Nanobody design against a DUF3011 domain-containing protein

The target was a DUF3011 domain-containing protein from an unclassified Endozoicomonas, possibly a single domain of it.

Target sequence: MKFWIFLSSLLMSGITVAGDYRTCSISHGQISQCGGKYTGAAVIKNNGAYRQCEITQGRVSGCDRKYSGSAVVPDKGIYRQCKITTGSVSFCSVRFNGTLPVYRR

Starting nanobody, numbered sequentially along the chain: QVQLVESGGGSVQAGGSLRLSCAASGNTRSIDDMGWFRQAPGKEREGVAALTTRDGITYYADSVKGRFTVSLDNAKNTVYLQMNSLKPEDTALYYCAAWKKTGSGSPYFSKYEYYWGQGTQVTVSA

A model of the two together, with the target as the first chain:
């Protein structure tokens, strides 16, 4: 009787990779390529609402109040320039092309 | 520093039309966008339609596309919302809004200061 299945399952279980924010290229609203860890300000969803947050070496170090303004955010898996009102997306435009910080595993 | 005055609200039957107007006054040269929000009883305020004042690019909520048209008269600093094929679900308090960009932005976000009107009621009966 062969027992090789149990060894494979044990090696894969319990392994998780913490993610971080990377500078990524976006082509027609979709991630195409990601580079190094991001440091700087970003508008991201944090604690249930969009906020301007500070990111240090790919990790969130602090967030402000609910954001109002324009930002590039994912809209049903597509990155678009959107208008944000008190932390919530109000309107979205065409698909974004460019670079922005994106959370990656 | 920007005042917004709405008009044109009222009651209509389903299938009818209304045109809302919003006149801006004060320091209007720095307004980047103008538009309309609405709030129905028991719901959060939602965006309806907006446009950029410089380029005329328009934005619409999915629920109003093809029925509502936002437009701007630059000479009068007045934004309009033409509402056609009205449904009972369009019943709400409609707010005019104006956005002014505050300070330098980054390539992918810019903060805005918002100005709001007092709202005008639209009621659509079945």
């Amino acid at each position: 009787m062969k027992f090789w299945i149990f060894l494979s399952s044990l090696l894969m279980s319990g392994i998780t990779v913490a993610g971080d924010y990377r500078t990524c290229s976006i082509s027609h609203g979709q991630i195409s390529q990601c580079g190094g860890k991001y440091t700087g300000a970003a508008v991201i969803k944090n604690n249930g609402a969009y906020r301007q947050c500070e990111i240090t070496q790919g990790r969130v170090s602090g967030c402000d109040r609910k954001y109002s303004g324009s930002a590039v955010v994912p809209d049903k898996g597509i990155y678009r320039q959107c208008k944000i009102t008190t932390g919530s997306v109000s309107f979205c435009s065409v698909r974004f092309n460019g670079t922005l910080p994106v959370y990656r595993r | 520093q920007v005042q917004l005055v709405e008009s044109g609200g009222g009651s209509v039957q389903a299938g009818g039309s209304l045109r809302l107007s919003c006149a801006a006054s004060g320091n209007t040269r720095s307004i980047d966008d103008m538009g309309w929000f609405r709030q129905a009883p028991g719901k959060e305020r939602e965006g309806v339609a907006a446009l950029t004042t410089r380029d005329g690019i328009t934005y619409y909520a999915d629920s109003v596309k093809g029925r509502f048209t936002v437009s701007l008269d630059n000479a009068k600093n007045t934004v309009y919302l033409q509402m056609n094929s009205l449904k009972p679900e369009d019943t709400a308090l409609y707010y005019c809004a104006a956005w002014k960009k505050t300070g330098s932005g980054s390539p992918y976000f810019s903060k805005y200061e918002y100005y709001w009107g007092q709202g005008t009621q639209v009621t659509v009966s079945a």

Every structure here was predicted, and every statement about binding was drawn from those predictions rather than from measurement.

Step 1. The starting sequence served as the working design, and the first replacement was Y114T, in CDR3. The binder's Tyr114 had rested against the target's Ser68 and Thr85, with hydrogen bonds to Thr85 and the backbone of Ile84. Computed binding went down, and the replacement was dropped. The complex could no longer be modelled with confidence, so no new contacts could be assigned. Threonine has a hydroxyl but holds it close to the main chain, and it probably could not supply the reach or broad surface of tyrosine.

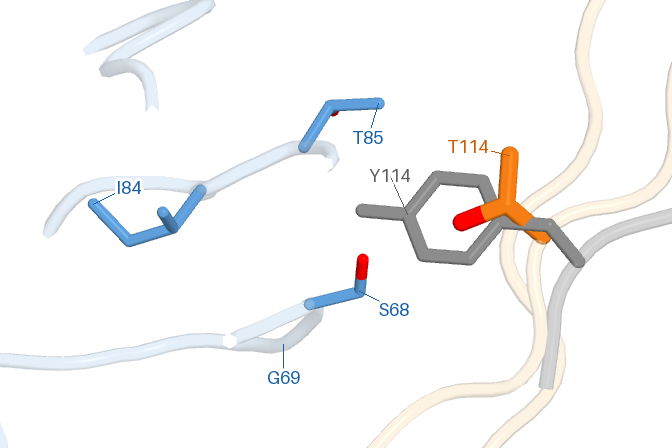
Y114T beside target residues Ser68, Gly69, Ile84 and Thr85, with the old side chain in gray, the new one in orange and the target's residues in blue. Only one of the repeated predictions is pictured each time, with dashes for its possible hydrogen bonds; the text counts only contacts that most of the models share.

Step 2. S110T added a methyl group to a CDR3 serine whose backbone had formed hydrogen bonds with the target's Tyr67 and Ser70. Computed binding stayed about level, and the working design kept serine. Thr110 preserved the bond to Tyr67 and the main-chain pairing with Ser70. Nearby, the binder's Lys111 gained a hydrogen bond to the target's Gln52, while the binder's Tyr108 traded some of its contacts for others. Because position 110 worked through its backbone, a small change of side chain probably mattered little.

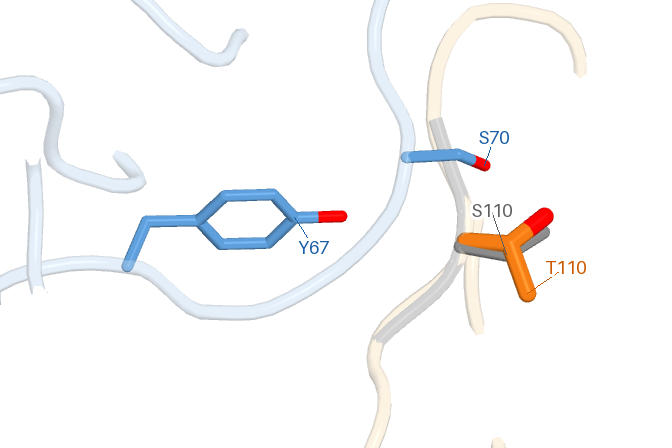
S110T with the target's Tyr67 and Ser70.

Step 3. Y114H put histidine in place of the binder tyrosine that lay on the target's Ser68 and Thr85 and bonded to Ile84 and Thr85. Computed binding fell sharply, with no dependable placement of the nanobody, and tyrosine stayed. Histidine is aromatic and can form hydrogen bonds, but its ring is smaller and more polar, and its bonding atoms do not extend as far as the tyrosine hydroxyl. A ring alone appeared insufficient here.

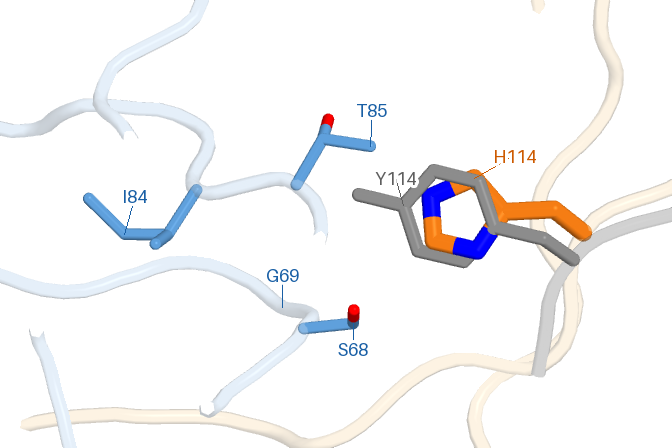
Y114H near Ser68, Gly69, Ile84 and Thr85 of the target.

Step 4. Y114A trimmed the same binder side chain, which had spanned the target's Ser68, Ile84 and Thr85, to a methyl group. The result was a drop in computed binding, so the working design was unchanged. The predicted arrangement was too uncertain to read. Alanine removes both ring and hydroxyl without adding anything likely to clash, which suggested that the tyrosine made a real contribution to the modelled interface.

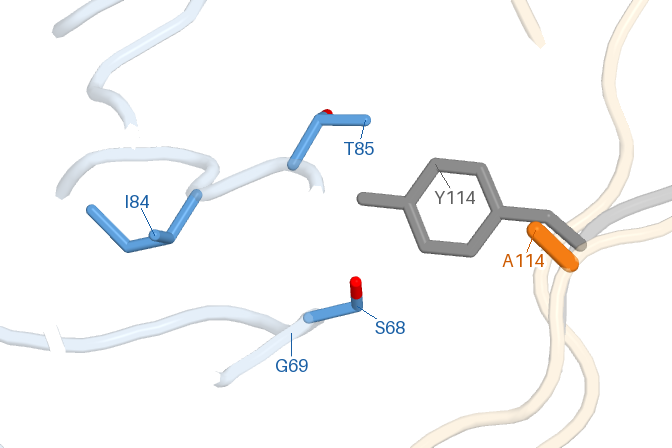
Y114A, shown with target residues Ser68, Gly69, Ile84 and Thr85.

Step 5. With Y114S, a small polar residue took the place of the binder's Tyr114, the partner of the target's Ser68, Ile84 and Thr85. Computed binding went down, and serine was not retained. Again the prediction did not settle on a reliable complex. As with threonine, a hydroxyl on a short side chain was presumably no substitute for one held out at the end of a ring.

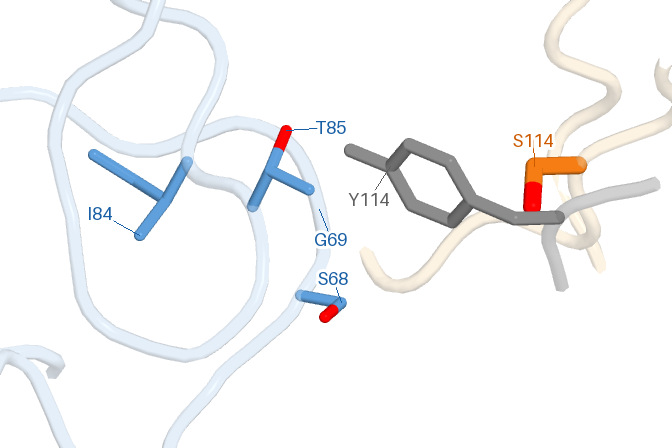
Y114S and the target's Ser68, Gly69, Ile84 and Thr85.

Step 6. Y112F removed the hydroxyl from another CDR3 tyrosine. Tyr112 had paired its backbone with that of the target's Ser68, lain across Gly69 and Ser70, and formed a hydrogen bond to Lys83. Computed binding went up by a large margin, and this variant became the working design. Phe112 kept the backbone pairing and the contacts with Gly69 and Ser70, and now leaned against Lys83 instead of bonding to it. Glycine leaves room for a flat ring to approach the main chain, and lysine offers a nonpolar stem beneath its charged tip. The site probably suited a plain ring better than one carrying a hydroxyl that had to shed water on binding.

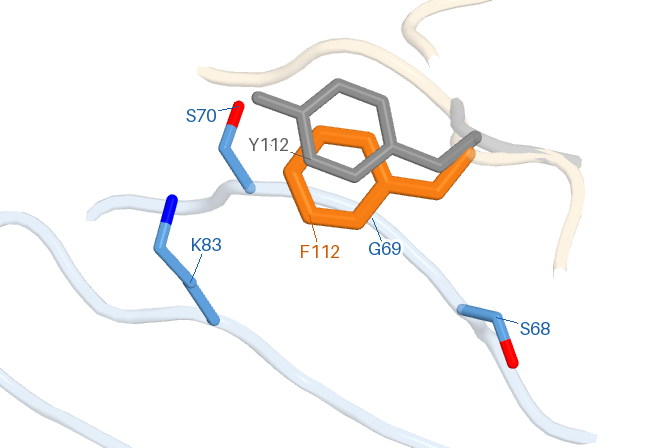
Y112F among target residues Ser68, Gly69, Ser70 and Lys83.

Step 7. S110Y placed a large aromatic side chain where the binder's serine had held the target's Tyr67 and Ser70 through backbone hydrogen bonds. There was no appreciable change in computed binding, and Ser110 remained. Tyr110 kept backbone bonds to both residues and also rested against Ser70. The binder's Tyr108 and Phe112 picked up contacts with the target's Gln81 and Ser68, respectively, while its Phe109 lost Ala42 and its Lys111 lost a bond to Tyr67. With serine, threonine and tyrosine faring alike, the main chain seemed to be what counted at this position.

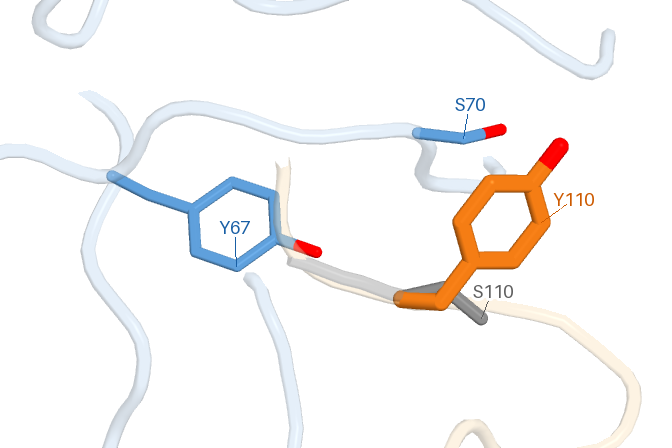
S110Y next to Tyr67 and Ser70 of the target.

Step 8. Y114L introduced a branched hydrocarbon at binder position 114, where tyrosine in the working design touched the target's Ser68 and Thr85 and hydrogen-bonded to Thr85. Computed binding dropped steeply, and the replacement was discarded. No trustworthy binding geometry emerged. Leucine offers nonpolar bulk but neither a flat face nor a polar tip. Taken together, the replacements here suggested a need for tyrosine's combination of length, ring and hydroxyl, although they did not show which feature mattered most.

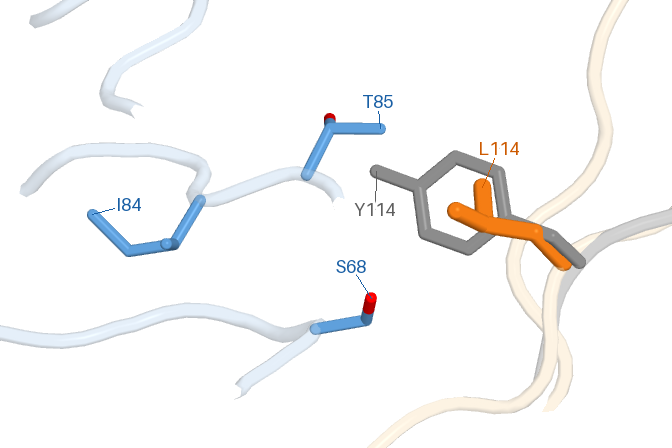
Y114L with target residues Ser68, Ile84 and Thr85.

Step 9. F112L exchanged the binder's ring for an aliphatic side chain. Phe112 had covered the target's Gly69, Ser70 and Lys83 while pairing with the Ser68 backbone. Computed binding went down markedly, so phenylalanine stayed. Leu112 held on to Ser68 and Gly69 but no longer reached Ser70 or Lys83. The binder's Trp99 also left Lys83 and touched the target's Phe91 instead. Nonpolar character was evidently not enough, and the breadth of the ring was probably needed to span this patch.

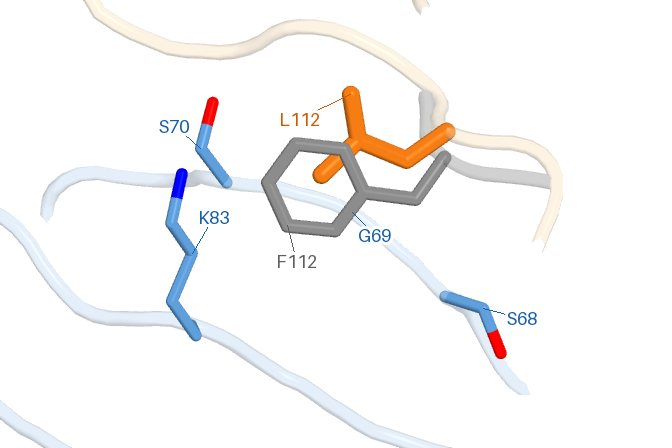
F112L beside the target's Ser68, Gly69, Ser70 and Lys83.

Step 10. Y108Q changed a CDR3 residue that had paired with the backbone of the target's Val72 and nestled against Val72, Leu100 and Pro101. Computed binding rose, and the replacement joined Phe112 in the working design. Gln108 preserved the Val72 pairing and the Leu100 contact, gave up the other packing, and formed a hydrogen bond to the backbone of the target's Thr99. Farther away, the binder's Tyr59 lost touch with the target's Ser93. A flexible side chain ending in an amide may have suited this spot because it could satisfy an exposed main-chain group while still lying against Leu100.

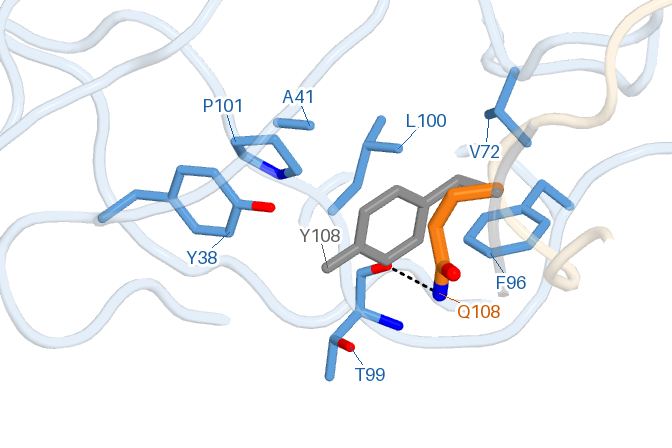
Y108Q with target residues Tyr38, Ala41, Val72, Phe96, Thr99, Leu100 and Pro101.

Step 11. K111M replaced a charged CDR3 side chain with a neutral one of similar shape. The binder's Lys111 had lain against the target's Tyr67 and bonded to it through its own backbone. A large fall in computed binding followed, and lysine was kept. The variant's position on the target was left in doubt. The earlier contacts did not explain this, since methionine could in principle make both. The charge may have helped keep the loop in a suitable shape, but that remained a guess.

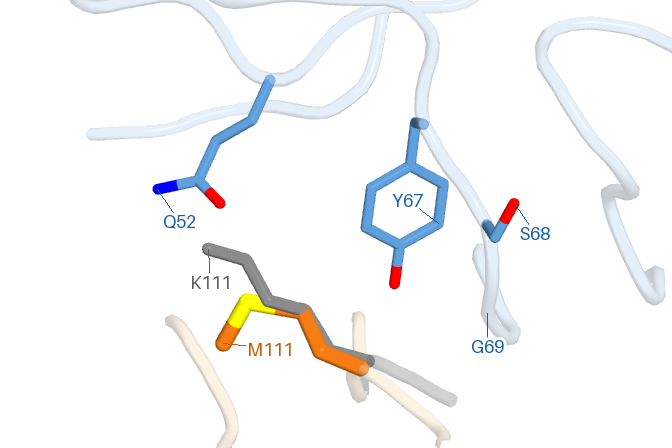
K111M near the target's Gln52, Tyr67, Ser68 and Gly69.

Step 12. F112Q put a polar amide where the binder's phenylalanine had paired with the target's Ser68 and covered Gly69, Ser70 and Lys83. Computed binding went down substantially, and the working design stood. Gln112 retained Ser68 and Gly69 and made a hydrogen bond to Lys83, but lost the packing against Ser70 and Lys83. Among other shifts, the binder's Trp99 came away from Lys83, and its framework residues Phe37 and Trp116 came away from the target's Thr85. Both tyrosine and glutamine had bonded to Lys83 and both trailed phenylalanine, suggesting that a nonpolar ring was worth more here than that bond.

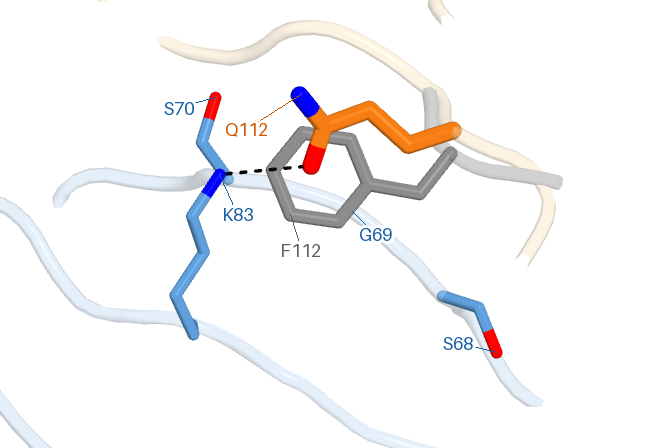
F112Q alongside Ser68, Gly69, Ser70 and Lys83 of the target.

Step 13. F109L reduced the size of a CDR3 side chain that had sat among the target's Ala41, Ala42, Val43, Gln52, Tyr67 and Ala71. Computed binding went up, and Leu109 was carried forward with Gln108 and Phe112. Leucine still met Ala41, Ala42, Val43 and Gln52, but not Tyr67 or Ala71. The backbones of the binder's Ser106 and Pro107 gained hydrogen bonds to the target's Ser70, and the binder's Tyr59 returned to Ser93. Meanwhile, its Gln108 lost the pairing with Val72 and its Lys111 lost contact with Tyr67. The smaller side chain may have let the loop settle differently along the target strand, so the benefit need not have come from leucine's own contacts.

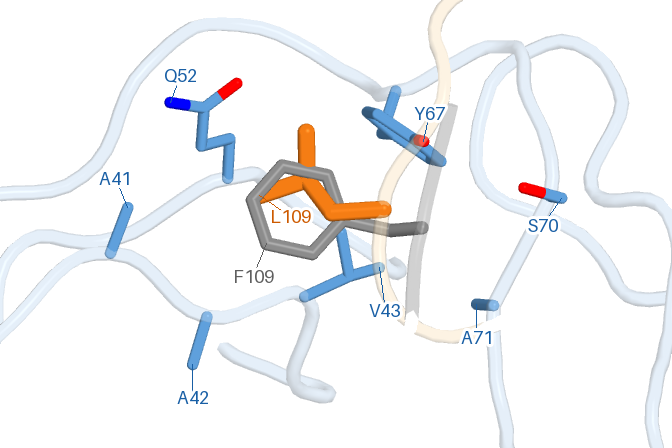
F109L among target residues Ala41, Ala42, Val43, Gln52, Tyr67, Ser70 and Ala71.

Step 14. Y59H altered CDR2, where the binder's Tyr59 had lain across the target's Lys83, Phe91 and Ser93. Computed binding fell a long way, and the replacement was set aside. His59 touched only Phe91. The salt bridge from the binder's Asp33 to the target's Lys83 disappeared, as did the contacts of the binder's Pro107 with Phe96 and Gln108 with Leu100, although Lys111 regained Tyr67. The larger tyrosine ring probably helped hold Lys83 in position for the salt bridge, a role that histidine seemed unable to fill.

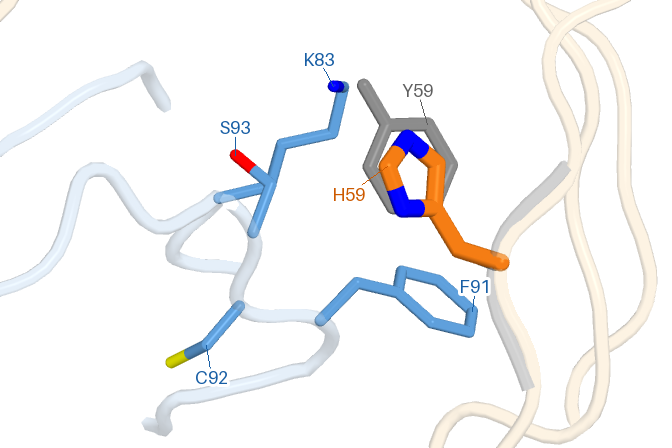
Y59H with the target's Lys83, Phe91, Cys92 and Ser93.

Step 15. F112L was tried again, now with Gln108 and Leu109 present. In this setting the binder's Phe112 touched the target's Ser68, Gly69, Ser70 and Lys83, as well as pairing with the Ser68 backbone. Computed binding went down sharply, and Phe112 was retained. Leucine kept only the backbone pairing and the Gly69 contact. The binder's Trp99 again moved from Lys83 to Phe91, and its Ser106 and Pro107 lost their bonds to the target's Ser70. The same result in a second background strengthened the inference that this site needed a broad, flat side chain.

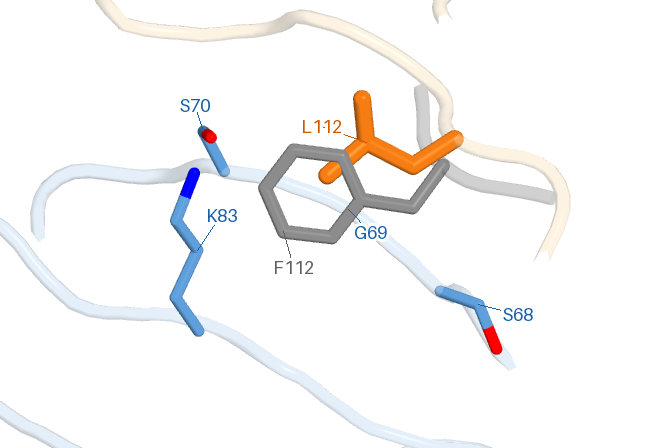
F112L shown against target residues Ser68, Gly69, Ser70 and Lys83.

Step 16. P107E replaced a rigid CDR3 residue with a flexible, negatively charged one. The binder's Pro107 had made backbone hydrogen bonds with the target's Ser70 and Ala71 and rested on Gln81 and Phe96. The effect on computed binding was a large decrease, and proline stayed. Glu107 bonded through its backbone to Ser70 and Gln81 but lost Ala71 and the packing contacts. The neighbouring Gln108 of the binder shifted toward the target's Ala71 and Gln81, leaving Thr99 and Leu100, and Ser106 lost its bond to Ser70. Proline had probably both constrained the loop and provided a nonpolar surface for Phe96.

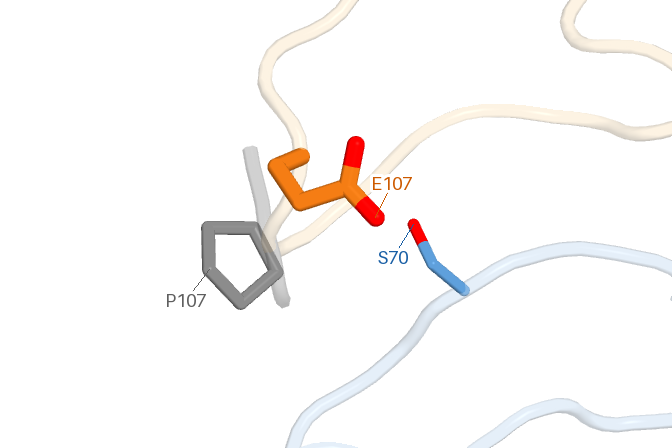
P107E near the target's Ser70, with the earlier binder superimposed on the new pose.

The best design overall was the working design from step 13, carrying Y108Q + F109L + Y112F. Its computed binding was far above that of the starting nanobody, and its interface was predicted with confidence.

Final sequence: QVQLVESGGGSVQAGGSLRLSCAASGNTRSIDDMGWFRQAPGKEREGVAALTTRDGITYYADSVKGRFTVSLDNAKNTVYLQMNSLKPEDTALYYCAAWKKTGSGSPQLSKFEYYWGQGTQVTVSA

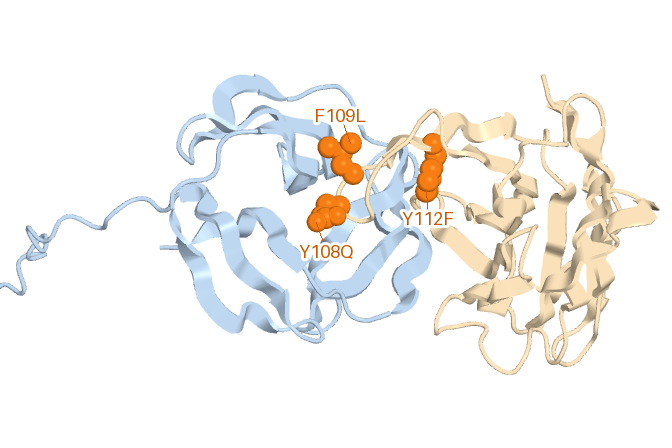
The whole final complex, with the target in pale blue, the binder in pale orange and the side chains that differ from the start as orange spheres.

The predictions favored a binder that laid CDR3 along the target's Ser68 to Ala71 strand through backbone hydrogen bonds, with side chains fitted to the patches around it. The clearest preferences were for phenylalanine at binder position 112, covering Gly69, Ser70 and Lys83, and tyrosine at 114, reaching Ser68 and Thr85. Proline was favored at 107 against Gln81 and Phe96, glutamine at 108 by Leu100 and the Thr99 backbone, and leucine at 109 near Ala41, Ala42, Val43 and Gln52, though each was compared with only one alternative. Position 110 accepted serine, threonine or tyrosine.

Outside that stretch, the predictions favored keeping the binder's Tyr59 over the target's Lys83, Phe91 and Ser93. The binder's Asp33 and Trp99 also met Lys83, while its Phe37, Ala50 and Trp116 together covered the surface around Thr85, Ser90 and Phe91, but none of these binder residues was varied. The changes to avoid, as computed, were smaller side chains at 59 and 114, a polar or aliphatic residue at 112, glutamate at 107 and methionine in place of Lys111, whose role stayed unexplained. Extra bulk or an extra hydrogen bond did not reliably raise predicted binding, and the replacements that were kept all made a side chain smaller while preserving much of its footing on the target.